A histidine on a loop of Acinetobacter 3-hydroxyacyl-ACP dehydratase, an enzyme of bacterial fatty acid synthesis, was the most distinctive residue of the site considered here. The binder was a 65-residue minibinder. All structures and binding effects below were model predictions, and experiments might show something different.

Target sequence: MGQFIPMAQCVAQEADKLQFKAKVNKELLAFEGHFPEFAVFPGVAQIAMVQQIISQYFASLGVIQRIEQLRFQNFILPDQEIFIVLEQTEQSMNFKLTNAAQDVVASGRLFFKDEQPKDQQS

Starting binder sequence: PPFLKGYEADIDIEELLETVRQIRQGKRPSLEKRRAVNYFFYGVPEEPEEPPERDVEAFERMFGQ

Predicted starting complex, target first:
Amino acid sequence: MGQFIPMAQCVAQEADKLQFKAKVNKELLAFEGHFPEFAVFPGVAQIAMVQQIISQYFASLGVIQRIEQLRFQNFILPDQEIFIVLEQTEQSMNFKLTNAAQDVVASGRLFFKDEQPKDQQS
Amino acid sequence: PPFLKGYEADIDIEELLETVRQIRQGKRPSLEKRRAVNYFFYGVPEEPEEPPERDVEAFERMFGQ
């Protein structure tokens, strides 16, 4: 039975900041169709992995409703290890993915159903 | 890669879900909505393509209905 995304392992845990690692094995189903001549771990799989971690470690937040400043800056290739940092703020959660060379792969700010946009009155 | 740098998107998951539903129904949402789907799914600033069914299923399971 194939997996779409890997299970991430928590490697550091602080009050509002958690760090994870995961290896994106070439057998993962997320690689299928991405792309015919160039295998990459697609953006939707990266965000799904982040959501999976949130559901496990921050279950009360629920499902991501909105992402601000979503950036994909480097490809993730088969069998690469990636590192994920989640940092909770008052109104949102920041995420950042990096590779073993410490290059930023993706980043953004996550917002959840019960969180209000900052300063609605202005 | 240099062609990825400098791009970013603001994503509303409910809007993405609706855009994907419209595409699967054979409708053609606006170019801007299709580009948001393309960036979210593929992470590249390319011409919109229809996402693979497996990716749509995973997206809907994780983020919606």
């Amino acid at each position: 039975m194939g997996q779409f995304i890997p299970m991430a392992q928590c490697v550091a845990q602080e009050a509002d900041k958690l760090q994870f690692k995961a290896k994106v094995n070439k057998e993962l189903l997320a690689f299928e169709g991405h792309f015919p001549e160039f295998a990459v771990f697609p953006g939707v799989a990266q965000i799904a992995m982040v959501q999976q971690i949130i559901s496990q470690y921050f279950a009360s937040l629920g499902v991501i409703q909105r992402i601000e400043q979503l950036r994909f800056q480097n490809f993730i290739l088969p069998d690469q290890e990636i590192f994920i940092v989640l940092e909770q703020t008052e109104q949102s959660m920041n995420f950042k993915l990096t590779n073993a060379a410490q290059d930023v792969v993706a980043s953004g700010r996550l917002f959840f159903k019960d969180e209000q946009p900052k300063d609605q009155q202005s | 890669p240099p062609f990825l740098k400098g791009y970013e998107a603001d994503i509303d998951i409910e809007e993405l879900l609706e855009t994907v539903r419209q595409i699967r129904q054979g409708k053609r949402p606006s170019l801007e909505k299709r580009r948001a789907v393309n960036y979210f799914f593929y992470g590249v600033p390319e011409e919109p393509e229809e996402p693979p069914e497996r990716d749509v299923e995973a997206f809907e399971r994780m983020f919606g209905q």

That histidine, target H34, lay against binder Y42, P52 and D55. The binder's short strand paired with the target backbone around I67 to L70, while its second and third helices covered a nonpolar surface including target V44, I47 and A48. Each trial altered the reference, meaning the best design so far, which at first was the starting binder.

## Trial 1: Y39→L

Owing to Y39→L, the modelled complex weakened greatly. In the binder's second helix, tyrosine had rested against target L70 and F72 and hydrogen-bonded to the F72 backbone. Leucine kept only the F72 packing. Being shorter and lacking a hydroxyl, it probably could not serve a spot offering both nonpolar surface and a polar partner.

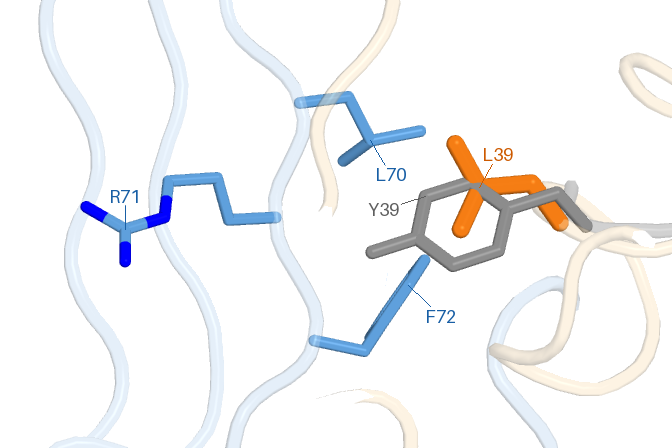
Y39→L near target L70, R71 and F72, with the old side chain gray, the new one orange and target residues blue. Here and below, any dashes link polar atoms that lie close in one sampled model; only those that persist from model to model count as bonds in the text.

## Trial 2: E8→K/D55→R

The status of E8→K/D55→R was diminished predicted affinity versus the reference. Binder loop residue 8 exchanged a salt bridge with target R71 for a like-charge encounter. In the third helix, R55 lost aspartate's hydrogen bond to target H34, reaching the A30 and E32 backbone instead. This trial alone could not apportion the cost between the charge reversals.

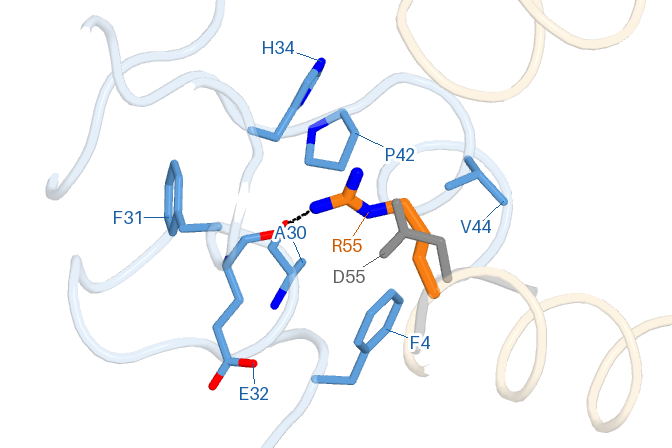
D55→R among target A30, E32, H34, P42 and V44.

## Trial 3: F59→I

F59→I gave a binder predicted to be on par with the reference, which stayed in place. Both side chains leaned on target V44 from the third helix, although binder F63 lost some of its packing. An aliphatic group apparently served as well as a ring here.

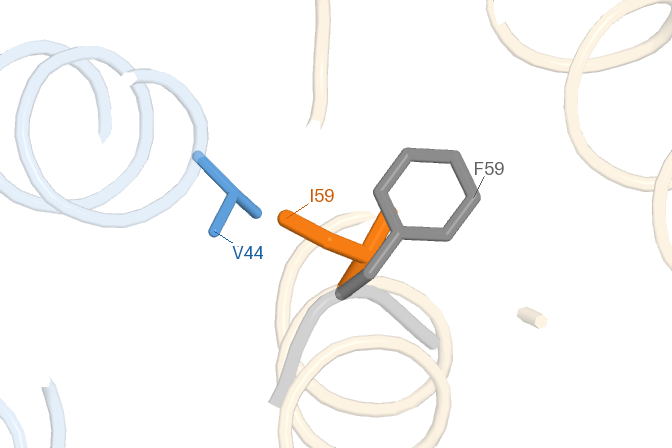
F59→I beside target V44.

## Trial 4: E14→D/R54→Q

With E14→D/R54→Q, predicted binding held, and neither was kept. Either acid at position 14, in the first helix, only grazed target Q65. In the third helix, glutamine gave up arginine's salt bridge to target E32 and its packing on F4 and L29, but hydrogen-bonded to the L29 backbone. The salt bridge therefore seemed replaceable.

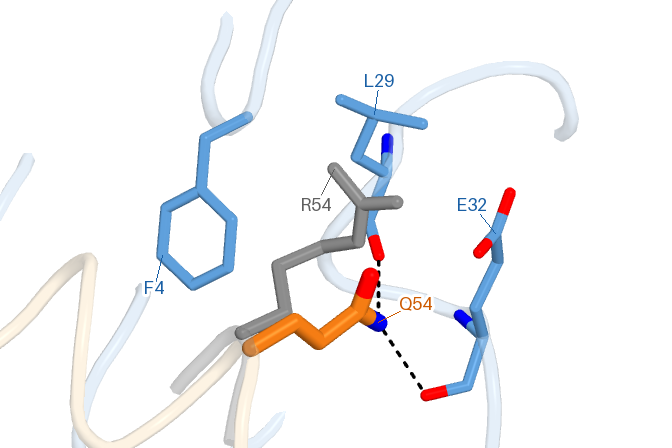
R54→Q near target F4, L29 and E32.

## Trial 5: E8→A/Y39→E

Judged against the reference, E8→A/Y39→E conferred greatly diminished predicted binding. Alanine still touched target Q69 and R71 but made no salt bridge. Glutamate at 39 scarcely reached target F72 and lost the tyrosine's packing and hydrogen bond. Given the first trial, removing Y39 was the likelier cause, though it was not isolated here.

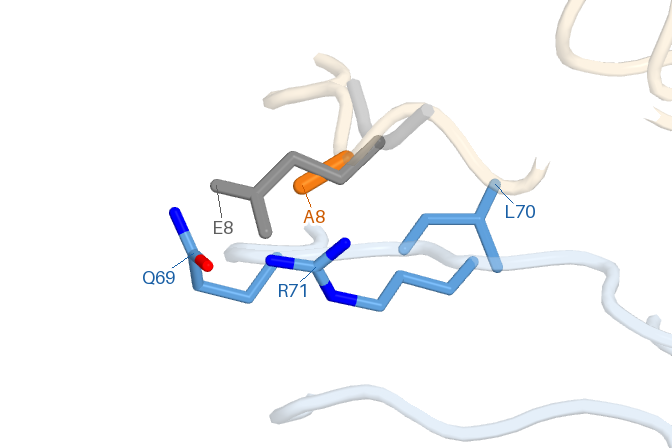
E8→A beside target Q69, L70 and R71.

## Trial 6: F41→Y

F41→Y left the binder, in the prediction, about as potent as the reference, and was not adopted. This second-helix residue still packed against target V44 and made backbone hydrogen bonds to target G43 and V44. With the ring and main chain preserved, the extra hydroxyl seemed to matter little.

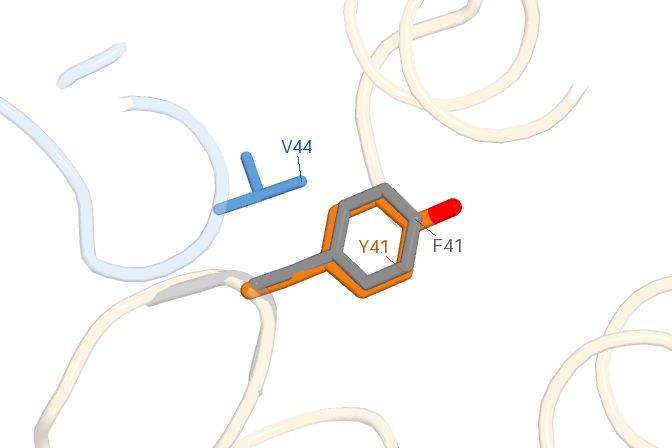
F41→Y next to target V44.

## Trial 7: P1→F/F40→Q

Owing to P1→F/F40→Q, the predicted complex weakened sharply, and the binder could not be placed reliably. Terminal P1 had touched target N74 and F75. F40, in the second helix, had covered target V44 and I47 and shared a backbone hydrogen bond with V44. A polar amide plausibly suited that greasy surface poorly, but P1→F may have contributed.

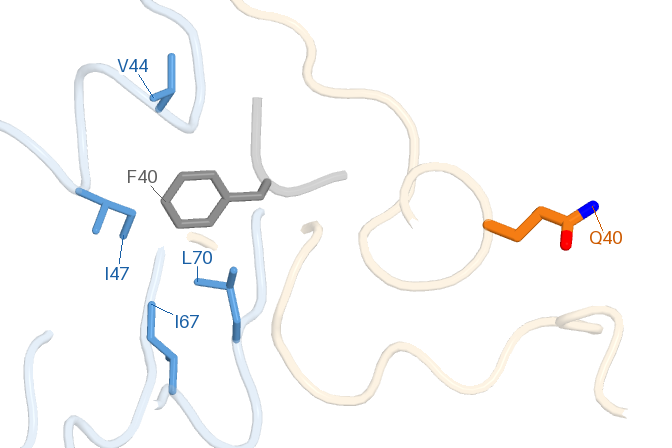
F40→Q, laid onto the earlier design's pose, with target V44, I47, I67 and L70.

## Trial 8: E14→K/A58→F

The status of E14→K/A58→F was improved predicted affinity, and this design became the reference. Lysine at 14 remained marginal to target Q65. In the third helix, alanine had touched only target F4, whereas phenylalanine also reached I5 and A48. Filling that nonpolar space was a plausible explanation, although neither substitution was tested alone. Meanwhile, binder F3 took over from L4 against target Q73 and N74.

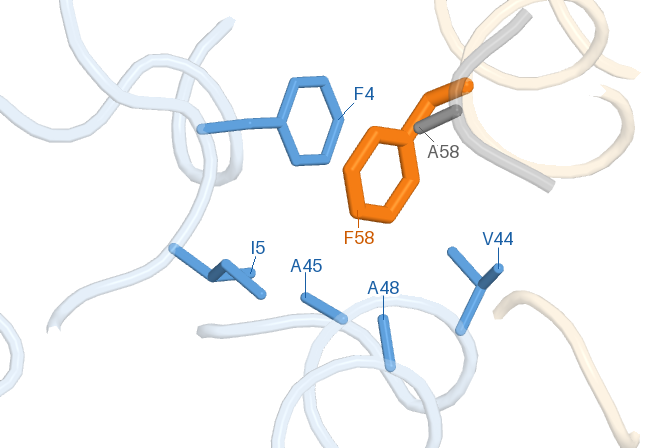
A58→F among target F4, I5, V44, A45 and A48.

## Trial 9: E8→Y/F40→I

E8→Y/F40→I gave a binder predicted to be poorer than the reference. Tyrosine stayed against target Q69 and R71 without the salt bridge. Isoleucine kept target V44 but fell short of I47 and I67, and neighbouring binder F41 lost its backbone hydrogen bonds. Position 40 seemed to need reach as well as hydrophobicity, though the paired change left this uncertain.

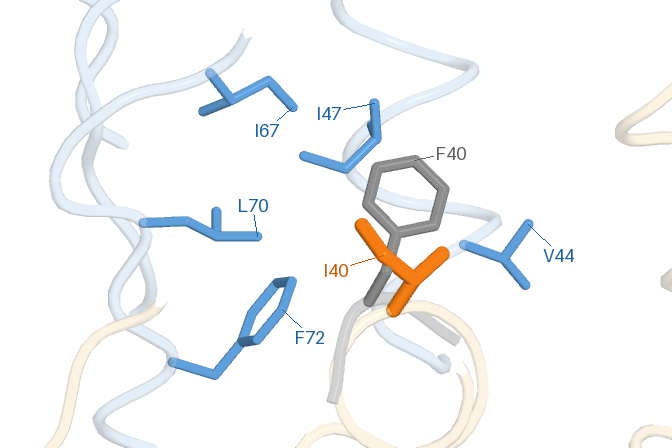
F40→I facing target V44, I47, I67, L70 and F72.

## Trial 10: F41→A/F58→W

With F41→A/F58→W, predicted binding worsened severely. Binder A41 retained the backbone hydrogen bonds but no longer packed against target V44. Tryptophan at 58, despite its size, touched only target F4, losing I5 and A48. Removing one ring and enlarging another could each have spoiled the fit.

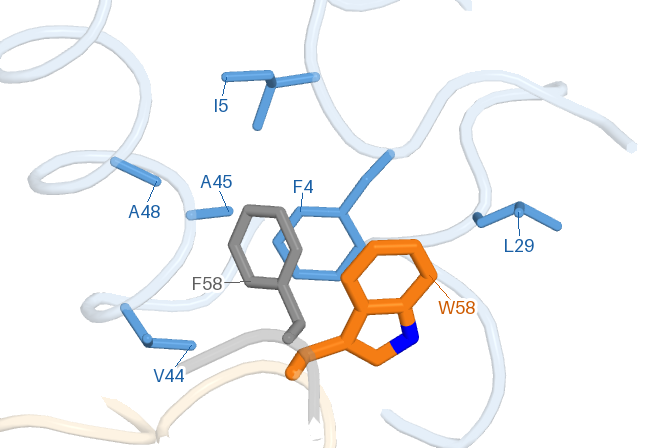
F58→W near target F4, I5, L29, V44 and A48.

## Trial 11: E8→K

Judged against the reference, E8→K conferred no appreciable change in predicted binding, so glutamate stayed. Lysine lay along target Q69 and R71, replacing the salt bridge with a nearby like charge. Salt bridges exposed to water often contribute little, which may have applied here. This shifted suspicion in trials 2, 5 and 9 toward the substitutions at 55, 39 and 40.

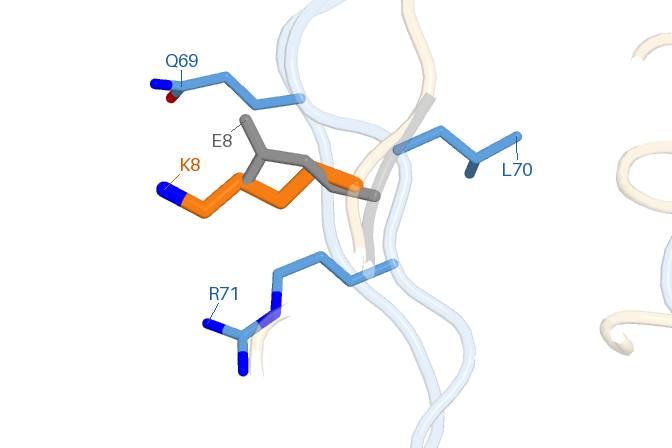
E8→K alongside target Q69, L70 and R71.

## Trial 12: D10→N/I13→L

D10→N/I13→L left the binder about equally potent in the model, and the reference stood. In the binder's strand, asparagine kept the hydrogen bond to the target Q69 backbone but lost contact with E68. Leucine, in the first helix, kept target I64 and Q65 and added I67. These conservative changes preserved the backbone pairing, which probably explained the tolerance.

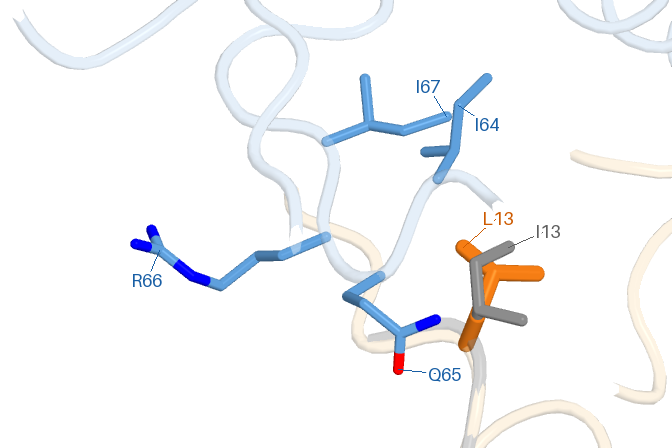
I13→L against target I64, Q65, R66 and I67.

## Trial 13: F3→Q/F58→I

After F3→Q/F58→I, the modelled complex stayed about as strong as before, and neither was retained. Glutamine let go of target F72 through F75, but binder L4 moved onto Q73 through F75, perhaps compensating. Isoleucine at 58 touched only target F4. Losing I5 and A48 without a clear penalty cautioned against crediting those contacts alone for trial 8.

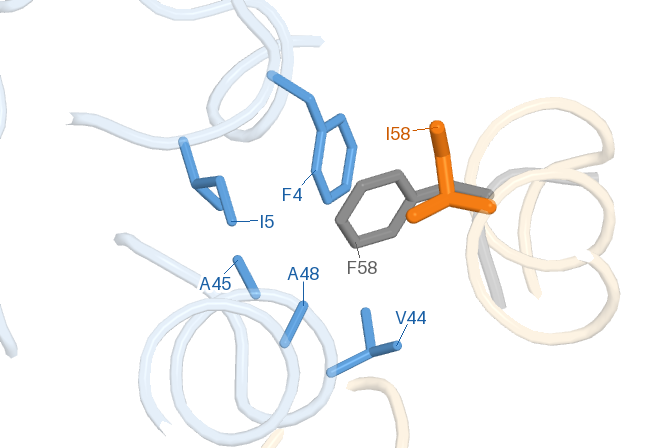
F58→I near target F4, I5, V44, A45 and A48.

## Trial 14: Y42→P

The status of Y42→P was sharply diminished predicted affinity. At the end of the second helix, tyrosine had packed against target H34 and F35. Proline touched target F35 and P42 but lost the histidine, and binder F41 lost both backbone hydrogen bonds. Proline has a constrained backbone and no amide hydrogen, so it probably distorted this segment besides removing an aromatic contact.

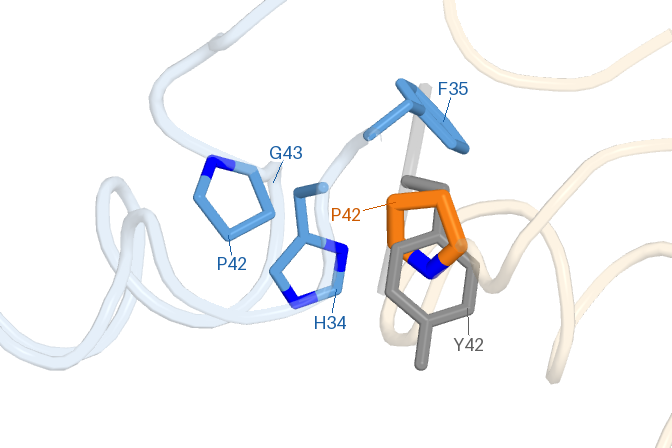
Y42→P beside target H34, F35, P42 and G43.

## Trial 15: F40→N/F58→H

F40→N/F58→H gave a binder predicted to be far poorer than the reference, with no dependable bound arrangement. F40 had covered target V44, I47 and I67, and F58 had covered F4, I5 and A48. Both replacements brought polar groups to nonpolar surfaces. The echo of trial 7 implicated position 40 without clearing the histidine.

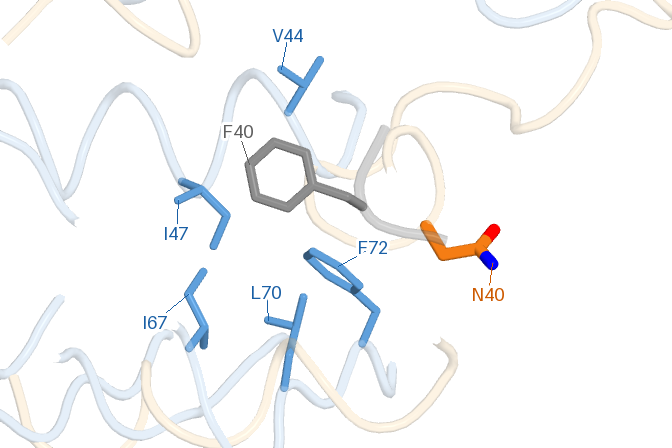
F40→N, laid onto the earlier design's pose, with target V44, I47, I67, L70 and F72.

## Trial 16: G43→M

With G43→M, predicted binding improved, and the variant became the reference. The binder's glycine, in the loop after the second helix, had hardly touched target F72. Methionine settled against target P42, G43, F72 and F75, while binder F3 lost its contacts there. The flexible, nonpolar side chain probably filled space that glycine had left open.

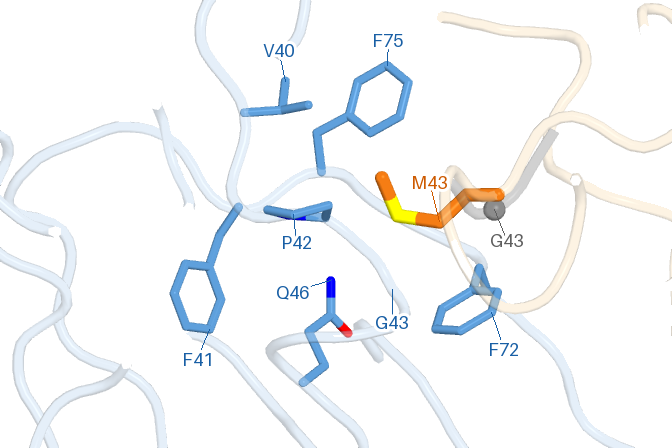
G43→M among target P42, G43, F72 and F75.

## Trial 17: F3→L/R54→K

Judged against the reference, F3→L/R54→K conferred improved predicted binding, and both were kept. Where F3 had lacked a stable contact, leucine lay along target F72 through F75. Lysine traded arginine's F4 contact and E32 salt bridge for packing on target E32 and hydrogen bonds to the L29 and E32 backbone. Binder Y39 switched its hydrogen bond to the target L70 backbone. Either substitution might have supplied the gain.

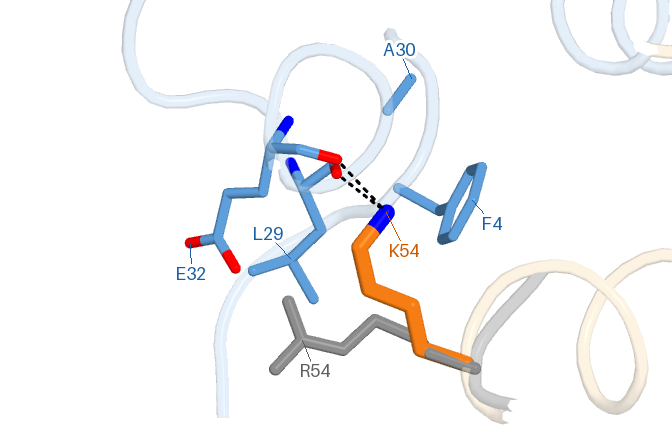
R54→K near target F4, L29, A30 and E32.

## What the target wanted

The best design overall came from trial 17 and carried F3→L/E14→K/G43→M/R54→K/A58→F. It was predicted to bind far better than the starting binder, with a confidently modelled interface.

Final binder sequence: PPLLKGYEADIDIKELLETVRQIRQGKRPSLEKRRAVNYFFYMVPEEPEEPPEKDVEFFERMFGQ

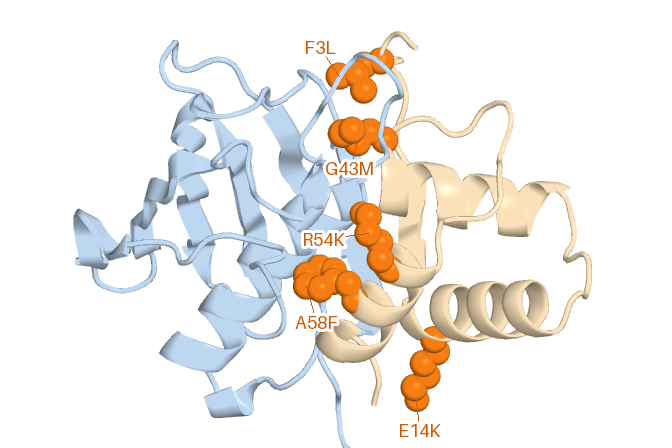
The final complex, with the target pale blue, the binder pale orange and side chains that differ from the start as orange spheres.

The predictions favored an aromatic core at binder positions 39 to 42: tyrosine at 39 for packing and a backbone hydrogen bond near target L70 and F72, phenylalanine at 40 over V44, I47 and I67, either phenylalanine or tyrosine at 41, and tyrosine at 42 against H34. Methionine at 43 extended that core and was the only gain traced to a single substitution.

Around it, the predictions favored backbone pairing through binder residues 9 to 13 and nonpolar side chains at 58 and 59, with M62 and F63 present throughout but untested. Leucine at 3 and lysine at 54 were favored as a pair, while charge at 8 mattered little. They disfavored leucine or glutamate at 39 and proline at 42. On evidence from paired substitutions, they also argued against smaller or polar residues at 40, alanine at 41 combined with tryptophan at 58, and arginine at 55.